The target was a DUF4864 domain-containing protein from Cyanobacteriota.

Target sequence: MEINDSDTIAIRAVIESQLAAFQKDDAQTAFTFASPGIQAQFPTPESFMRMVMLNYPAVYRPRSVVFEKITTIQDNITQPVLLLSPHGVPLRALYFMEQQLDDIWRINGCILVSVEAEII

Starting nanobody binder, numbered sequentially: EVQLLESGGGLVQPGGSLRLSCAASGFTIGEYSMYWVRQAPGKGPEWVSTILAFNNFGYYADSVKGRFTISRDNSKNTLYLQMNSLRAEDTAVYYCAKPTEDEYDGLTLYRGQGTLVTVSS

This is the structural model for those sequences.
Amino acid sequence: MEINDSDTIAIRAVIESQLAAFQKDDAQTAFTFASPGIQAQFPTPESFMRMVMLNYPAVYRPRSVVFEKITTIQDNITQPVLLLSPHGVPLRALYFMEQQLDDIWRINGCILVSVEAEII
Amino acid sequence: EVQLLESGGGLVQPGGSLRLSCAASGFTIGEYSMYWVRQAPGKGPEWVSTILAFNNFGYYADSVKGRFTISRDNSKNTLYLQMNSLRAEDTAVYYCAKPTEDEYDGLTLYRGQGTLVTVSS
């Protein structure tokens, strides 16, 4: 799987735009950056944002954001992002990215790996 | 009150299998991405597996991929980890964990008490 510099820029812009939308509590805009598969799981943008608030507080309100090198996990193009949680705990978000038929990137999933889980 | 109770650990021979359970109360397990984390003696915590909220799609650390399977049964509000082809390096205390809004302990993940798995060659 090959990711060029323009893909790297586009993927980062998508994630930064969604993070900015969460900062403004703009559920509708934040929802637009999710893949069609994610969107199908939620009846409204507000239900999507509630899932993010409950499951990904460091994504909803990061104290800092550091993009790491793009990788591949289980055949998914993955953007790791080092976040500092609202409580100052360092976490790594693994963003699974999906390129659409029109070459636009969307977020197809996210998991958080705590620094405690990464120390080994 | 949120509670996570891990069980199913024990002593097992290399190549053996165990199924860990995590009984959840105080929340609906299917609404959260749920995690398995392990901590070997003298080491820091290691992420093992995650199952996504509202979804049964699982992700695995490379060290366990193909041997471990995460699942949940929403009717029993219970998370599982099926561990096959166990190795000595799988020896650890295994914790299930839930994302938190910092109401319970000030961490991003709330963990149960853990269950010990010992793989003895």

All structures and all gains or losses in binding were computed predictions, and none was checked by experiment.

## Mutant 1: position 32

The first mutant carried isoleucine in place of the binder's Tyr32, a CDR1 residue that rested against target Leu54. It underperformed in silico against the starting design, which remained the reference. No reliable binding geometry emerged; a short, branched side chain may have covered the leucine less well than a ring.

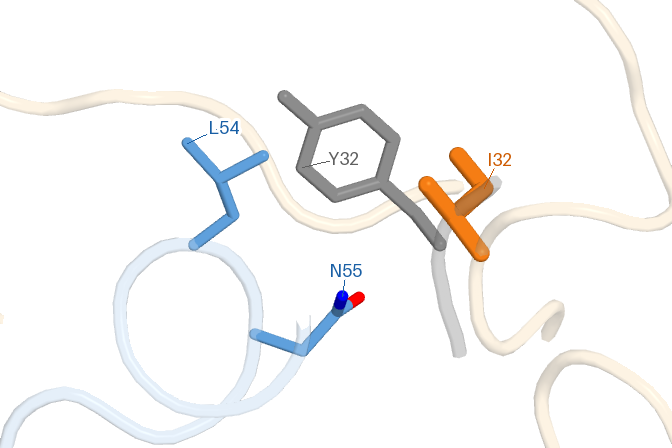
Isoleucine (orange) in place of Tyr32 (gray), with target Leu54 and Asn55 (blue). Here and below, any dashes link polar atoms that lie close in one sampled model; the text counts only contacts that most of the models share.

## Mutant 2: positions 35 and 59

Valine stood in place of Tyr35, which touched target Leu112 and hydrogen-bonded to its backbone, and histidine in place of Tyr59, which met target Phe96 and Ile111. The modelled interface deteriorated. The binder's placement was uncertain, though either replacement could have reduced coverage of these hydrophobic strand residues.

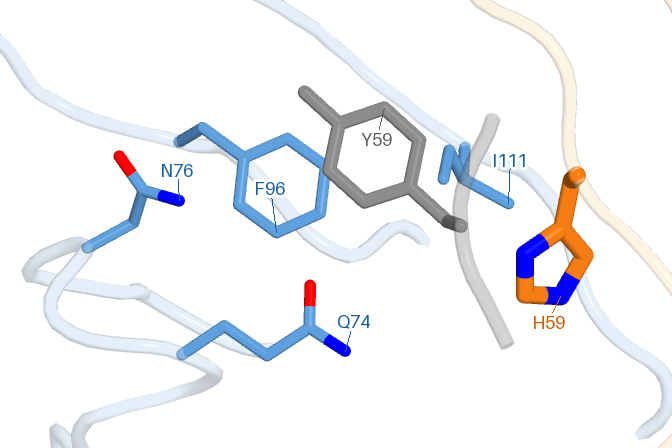
Histidine in place of Tyr59, with target Phe96 and Ile111.

## Mutant 3: positions 32 and 54

Tryptophan in place of Tyr32 accompanied proline in place of Phe54, whose CDR2 ring lay against target Phe42 and Met51. The pair was predicted to impair binding and gave no dependable complex. Extra bulk beside target Leu54, or a loop constrained by proline, might have been responsible.

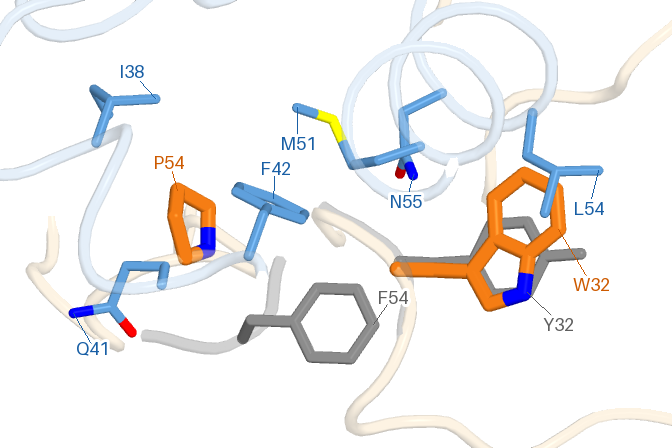
Proline in place of Phe54 and tryptophan in place of Tyr32, overlaid on the reference pose with target Phe42, Met51 and Leu54.

## Mutant 4: position 29

Phenylalanine was put in place of Ile29, a CDR1 residue without consistent target contact. The modelled interface improved greatly, and this mutant became the reference.

Phe29 made no lasting contact either. However, binder Glu31 gained a salt bridge to target Arg50 and contact with Leu54, and binder Phe54 reached target Ile38. Binder Ser33 lost its hydrogen bond to target Tyr56, and binder Glu101 left target Leu54. The new ring probably acted indirectly, filling space beneath CDR1 and setting the loop's shape.

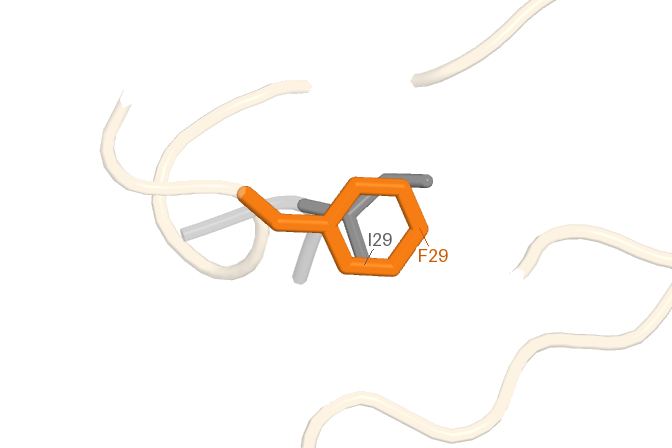
Phenylalanine in place of Ile29, with no target residue near enough to show.

## Mutant 5: positions 31 and 103

This mutant had serine in place of Glu31, the partner of target Arg50, and tyrosine in place of Glu103, which touched target His87 from CDR3. It fell far below the new reference in silico and could not be placed reliably. Loss of the salt bridge was a plausible cause, although neither replacement was tested alone.

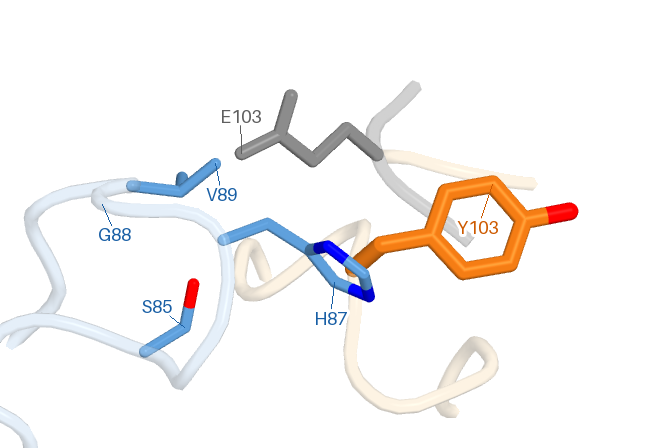
Tyrosine in place of Glu103, overlaid on the reference pose with target His87 and Val89.

## Mutant 6: position 32

Arginine in place of Tyr32 exchanged the ring beside target Leu54 for a flexible, charged chain. This was predicted to impair binding severely, and the geometry was unresolved. A positive charge presumably made a poor neighbour for leucine.

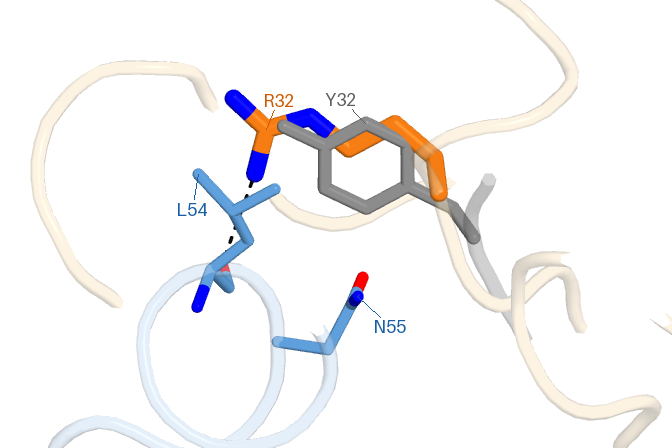
Arginine in place of Tyr32, with target Leu54 and Asn55.

## Mutant 7: position 32

Glutamine in place of Tyr32 offered target Leu54 a neutral amide. The modelled interface deteriorated sharply, leaving no trustworthy pose. Charge alone therefore seemed an insufficient explanation; together with the isoleucine result, this suggested a need for tyrosine's flat shape.

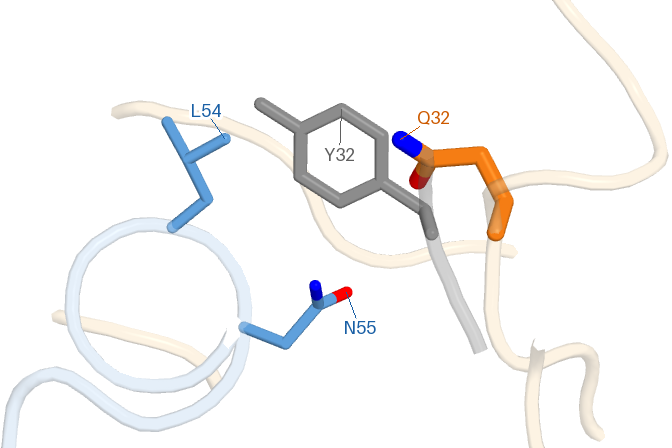
Glutamine in place of Tyr32, with target Leu54 and Asn55.

## Mutant 8: position 108

In CDR3, arginine went in place of Thr108, which leaned on target Leu91. The mutant underperformed markedly in silico. Its contacts could not be established, but a long, charged side chain probably suited this nonpolar patch less well than compact threonine.

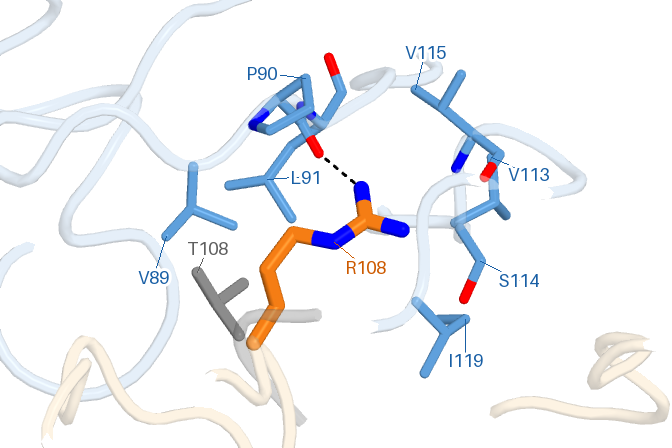
Arginine in place of Thr108, with target Val89, Leu91 and Val113.

## Mutant 9: position 55

Tyrosine was introduced in place of the binder's Asn55, a CDR2 neighbour of target Gln41. The replacement was predicted to impair binding strongly. The ring touched target Gly37 and Ile38 as well as Gln41, while binder Glu103 lost target His87. These contacts did not readily explain so large a decline.

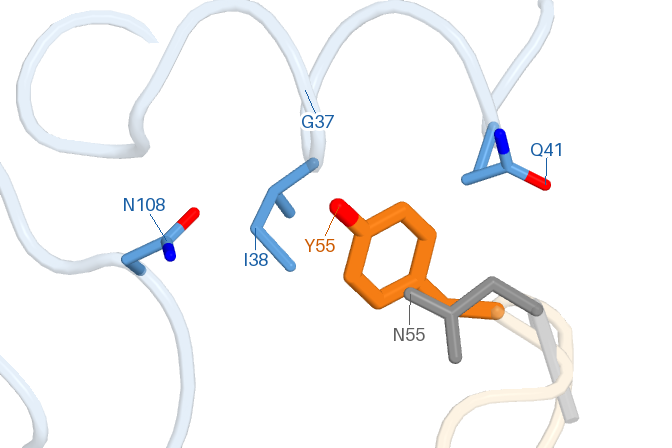
Tyrosine in place of binder Asn55, with target Gly37, Ile38 and Gln41.

## Mutant 10: position 35

Isoleucine stood in place of Tyr35, which in the reference met target Ile111 and hydrogen-bonded to the Leu112 backbone. The modelled interface deteriorated greatly, with no settled arrangement. Isoleucine has neither tyrosine's reach nor its hydroxyl, so hydrophobicity alone was apparently insufficient.

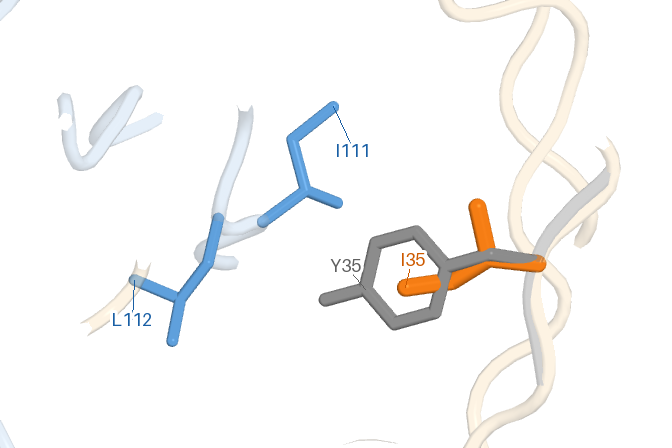
Isoleucine in place of Tyr35, overlaid on the reference pose with target Ile111 and Leu112.

## Mutant 11: position 59

The next replacement was lysine in place of Tyr59, whose ring adjoined target Phe96. In silico, the mutant underperformed by a wide margin. No convincing complex formed, perhaps because a flexible cation could not reproduce the packing between two rings.

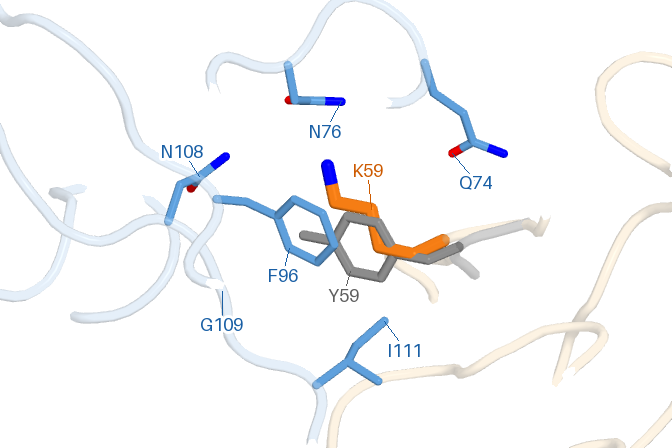
Lysine in place of Tyr59, with target Gln74, Phe96 and Ile111.

## Mutant 12: positions 55 and 59

Methionine in place of binder Asn55 and phenylalanine in place of Tyr59 altered the partners of target Gln41 and Phe96, respectively. Together they were predicted to impair binding greatly, and the pose was indeterminate. Since the ring at 59 survived, the cost may have come from its missing hydroxyl, from methionine, or from both.

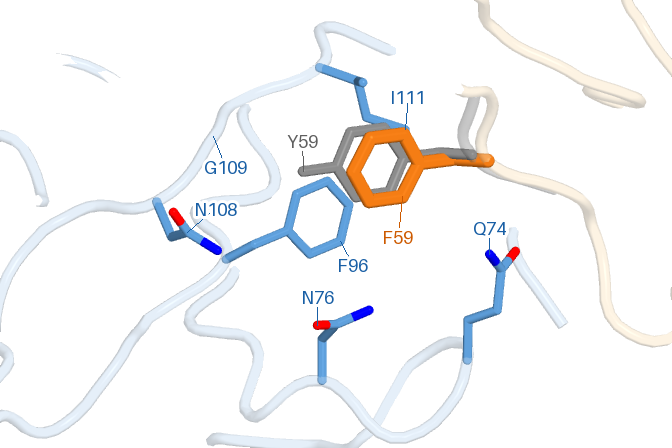
Phenylalanine in place of Tyr59, with target Gln74, Asn76 and Phe96.

## Mutant 13: positions 32 and 33

Arginine in place of Tyr32, beside target Leu54, was combined with lysine in place of Ser33, whose backbone hydrogen-bonded to target Asn55. The modelled interface deteriorated severely and lacked a credible geometry. Arginine alone had already been costly, so lysine's contribution remained unknown.

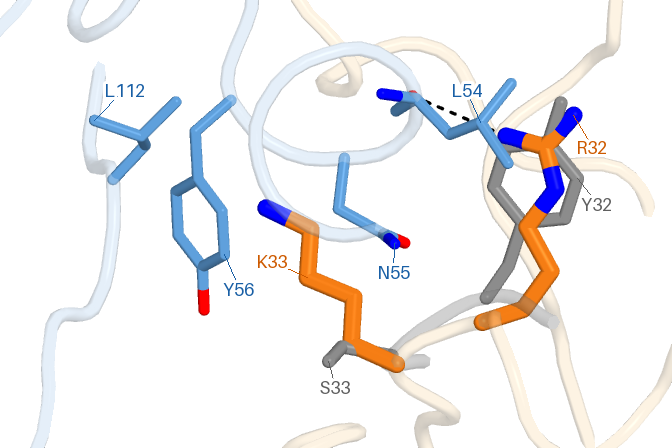
Arginine in place of Tyr32 and lysine in place of Ser33, with target Leu54, Asn55 and Tyr56.

## Mutant 14: positions 55 and 103

Serine in place of binder Asn55 and aspartate in place of Glu103 shortened the side chains touching target Gln41 and His87. The mutant underperformed heavily in silico.

Ser55 had no persistent partner, Asp103 only grazed target Pro57, and the binder shifted. Its CDR3 gained contacts with target His87, Val89 and Leu91, but its Tyr35 hydrogen bond disappeared, as did the packing of its Trp47 and Thr50 against target Val113 and Ile111. The losses may have outweighed the gains.

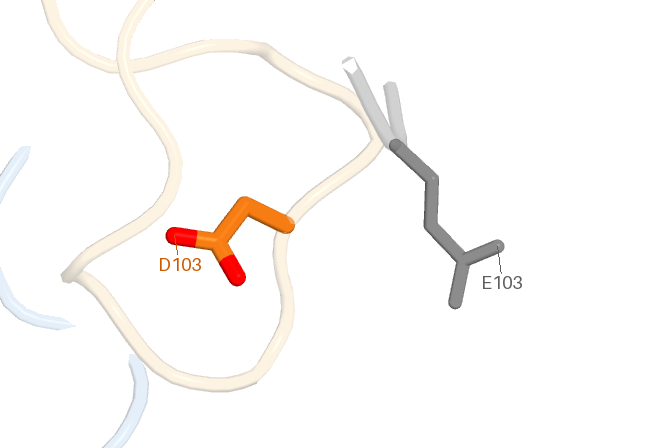
Aspartate in place of Glu103, with the reference binder overlaid on the new pose and no target residue near enough to show.

## Mutant 15: positions 32, 33 and 35

Valine in place of Tyr32, threonine in place of Ser33 and phenylalanine in place of Tyr35 changed the partners of target Leu54, Asn55 and Leu112. The combination was predicted to impair binding substantially, and no clear pose resulted. Losing the ring at 32 fitted earlier results, but the three effects could not be separated.

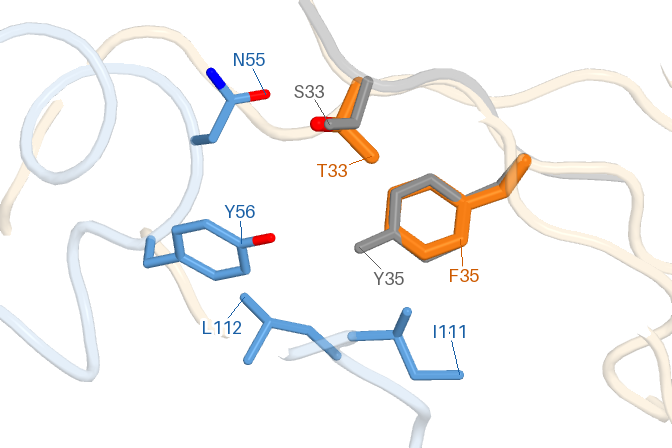
Threonine in place of Ser33 and phenylalanine in place of Tyr35, overlaid on the reference pose with target Asn55, Tyr56, Ile111 and Leu112.

## Mutant 16: positions 54 and 57

Tyrosine went in place of Phe54, which sat among target Ile38, Gln41, Phe42 and Met51, and arginine in place of Phe57, which had no regular partner. The mutant outperformed the reference in silico and succeeded it.

Tyr54 kept the three hydrophobic contacts and hydrogen-bonded to target Tyr56, while Arg57 merely brushed target Asn108. Binder Thr108 gained target Val89, although binder Asp62 and Glu103 lost contacts with target Gln74 and His87. A polar bond at the edge of a hydrophobic patch plausibly helped, but neither replacement could be credited alone.

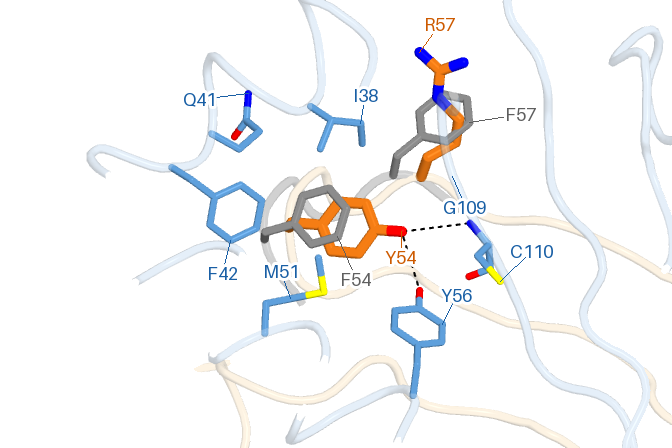
Tyrosine in place of Phe54 and arginine in place of Phe57, with target Ile38, Phe42, Met51 and Tyr56.

## Mutant 17: positions 33, 54 and 103

This mutant combined asparagine in place of Ser33, serine in place of Tyr54 and tyrosine in place of Glu103. The first two old residues hydrogen-bonded to target Asn55 and Tyr56, respectively, and the third skimmed target His87 and Val89. The modelled interface improved, and all three replacements entered the reference.

Asn33 kept the backbone bond, lay against target Asn55 and took over the bond to Tyr56. Ser54 still touched target Ile38 and Met51, while Tyr103 made only glancing contacts. The binder shifted: its Glu31 and Leu52 gained packing against target Arg50 and Ile111, and its Asn55 bonded to the target's Asn108 backbone. It lost the Tyr35 hydrogen bond and the Trp47 contacts. Transferring the Tyr56 bond to CDR1 may have freed a less bulky CDR2 to settle differently.

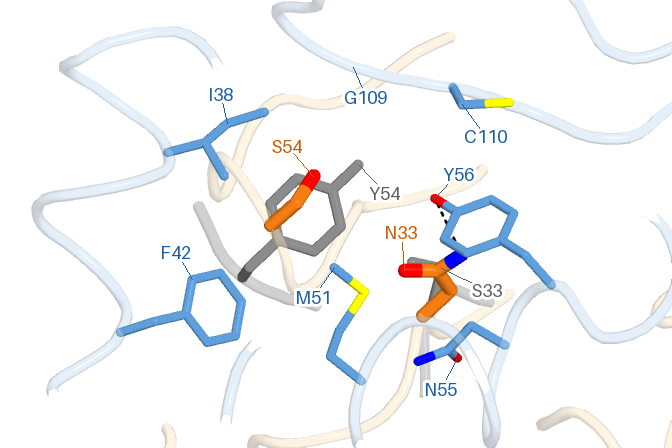
Serine in place of Tyr54 and asparagine in place of Ser33, with target Ile38, Met51, Asn55 and Tyr56.

## Mutant 18: position 33

Glutamine in place of Asn33 added one methylene to the partner of target Asn55 and Tyr56. It was predicted to impair binding greatly, so asparagine stayed. Gln33 retained those contacts and added packing against target Tyr56, but binder Leu107 lost target Leu91. The longer chain may have strained the fit, though the contacts hardly explained the size of the effect.

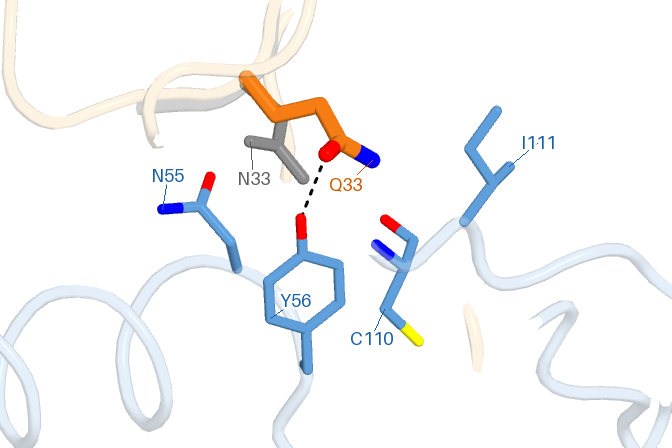
Glutamine in place of Asn33, with target Asn55 and Tyr56.

## The resulting design

Mutant 17 was the best overall and far outperformed the starting design in silico. It carried Phe29, Asn33, Ser54, Arg57 and Tyr103, and its interface was predicted with confidence.

Final sequence: EVQLLESGGGLVQPGGSLRLSCAASGFTFGEYNMYWVRQAPGKGPEWVSTILASNNRGYYADSVKGRFTISRDNSKNTLYLQMNSLRAEDTAVYYCAKPTEDYYDGLTLYRGQGTLVTVSS

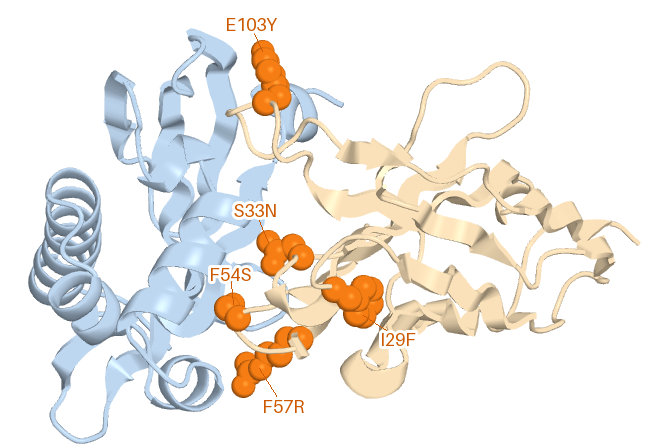
The final complex, with the target pale blue, the binder pale orange and side chains differing from the start as orange spheres.

## What the predictions favored

The predictions favored a CDR1 matched to the target surface from Arg50 to Tyr56: glutamate at binder position 31 for the salt bridge, tyrosine at 32 against target Leu54, and asparagine rather than glutamine at 33. Phenylalanine at 29, apparently supporting this loop, was the only replacement to help when tested alone.

On the target's hydrophobic strands, binder Tyr59 covered target Phe96, binder Leu52 met target Ile111, and binder Leu107 lay against target Leu91 and Leu112 to Ser114. Position 54 accepted tyrosine or serine, each alongside other replacements and with target Tyr56 hydrogen-bonded.

The predictions argued against replacing binder Tyr32 or Tyr59, against aliphatic residues at 35, and against tyrosine at 55 or arginine at 108. Extra contacts alone did not ensure a better modelled interface.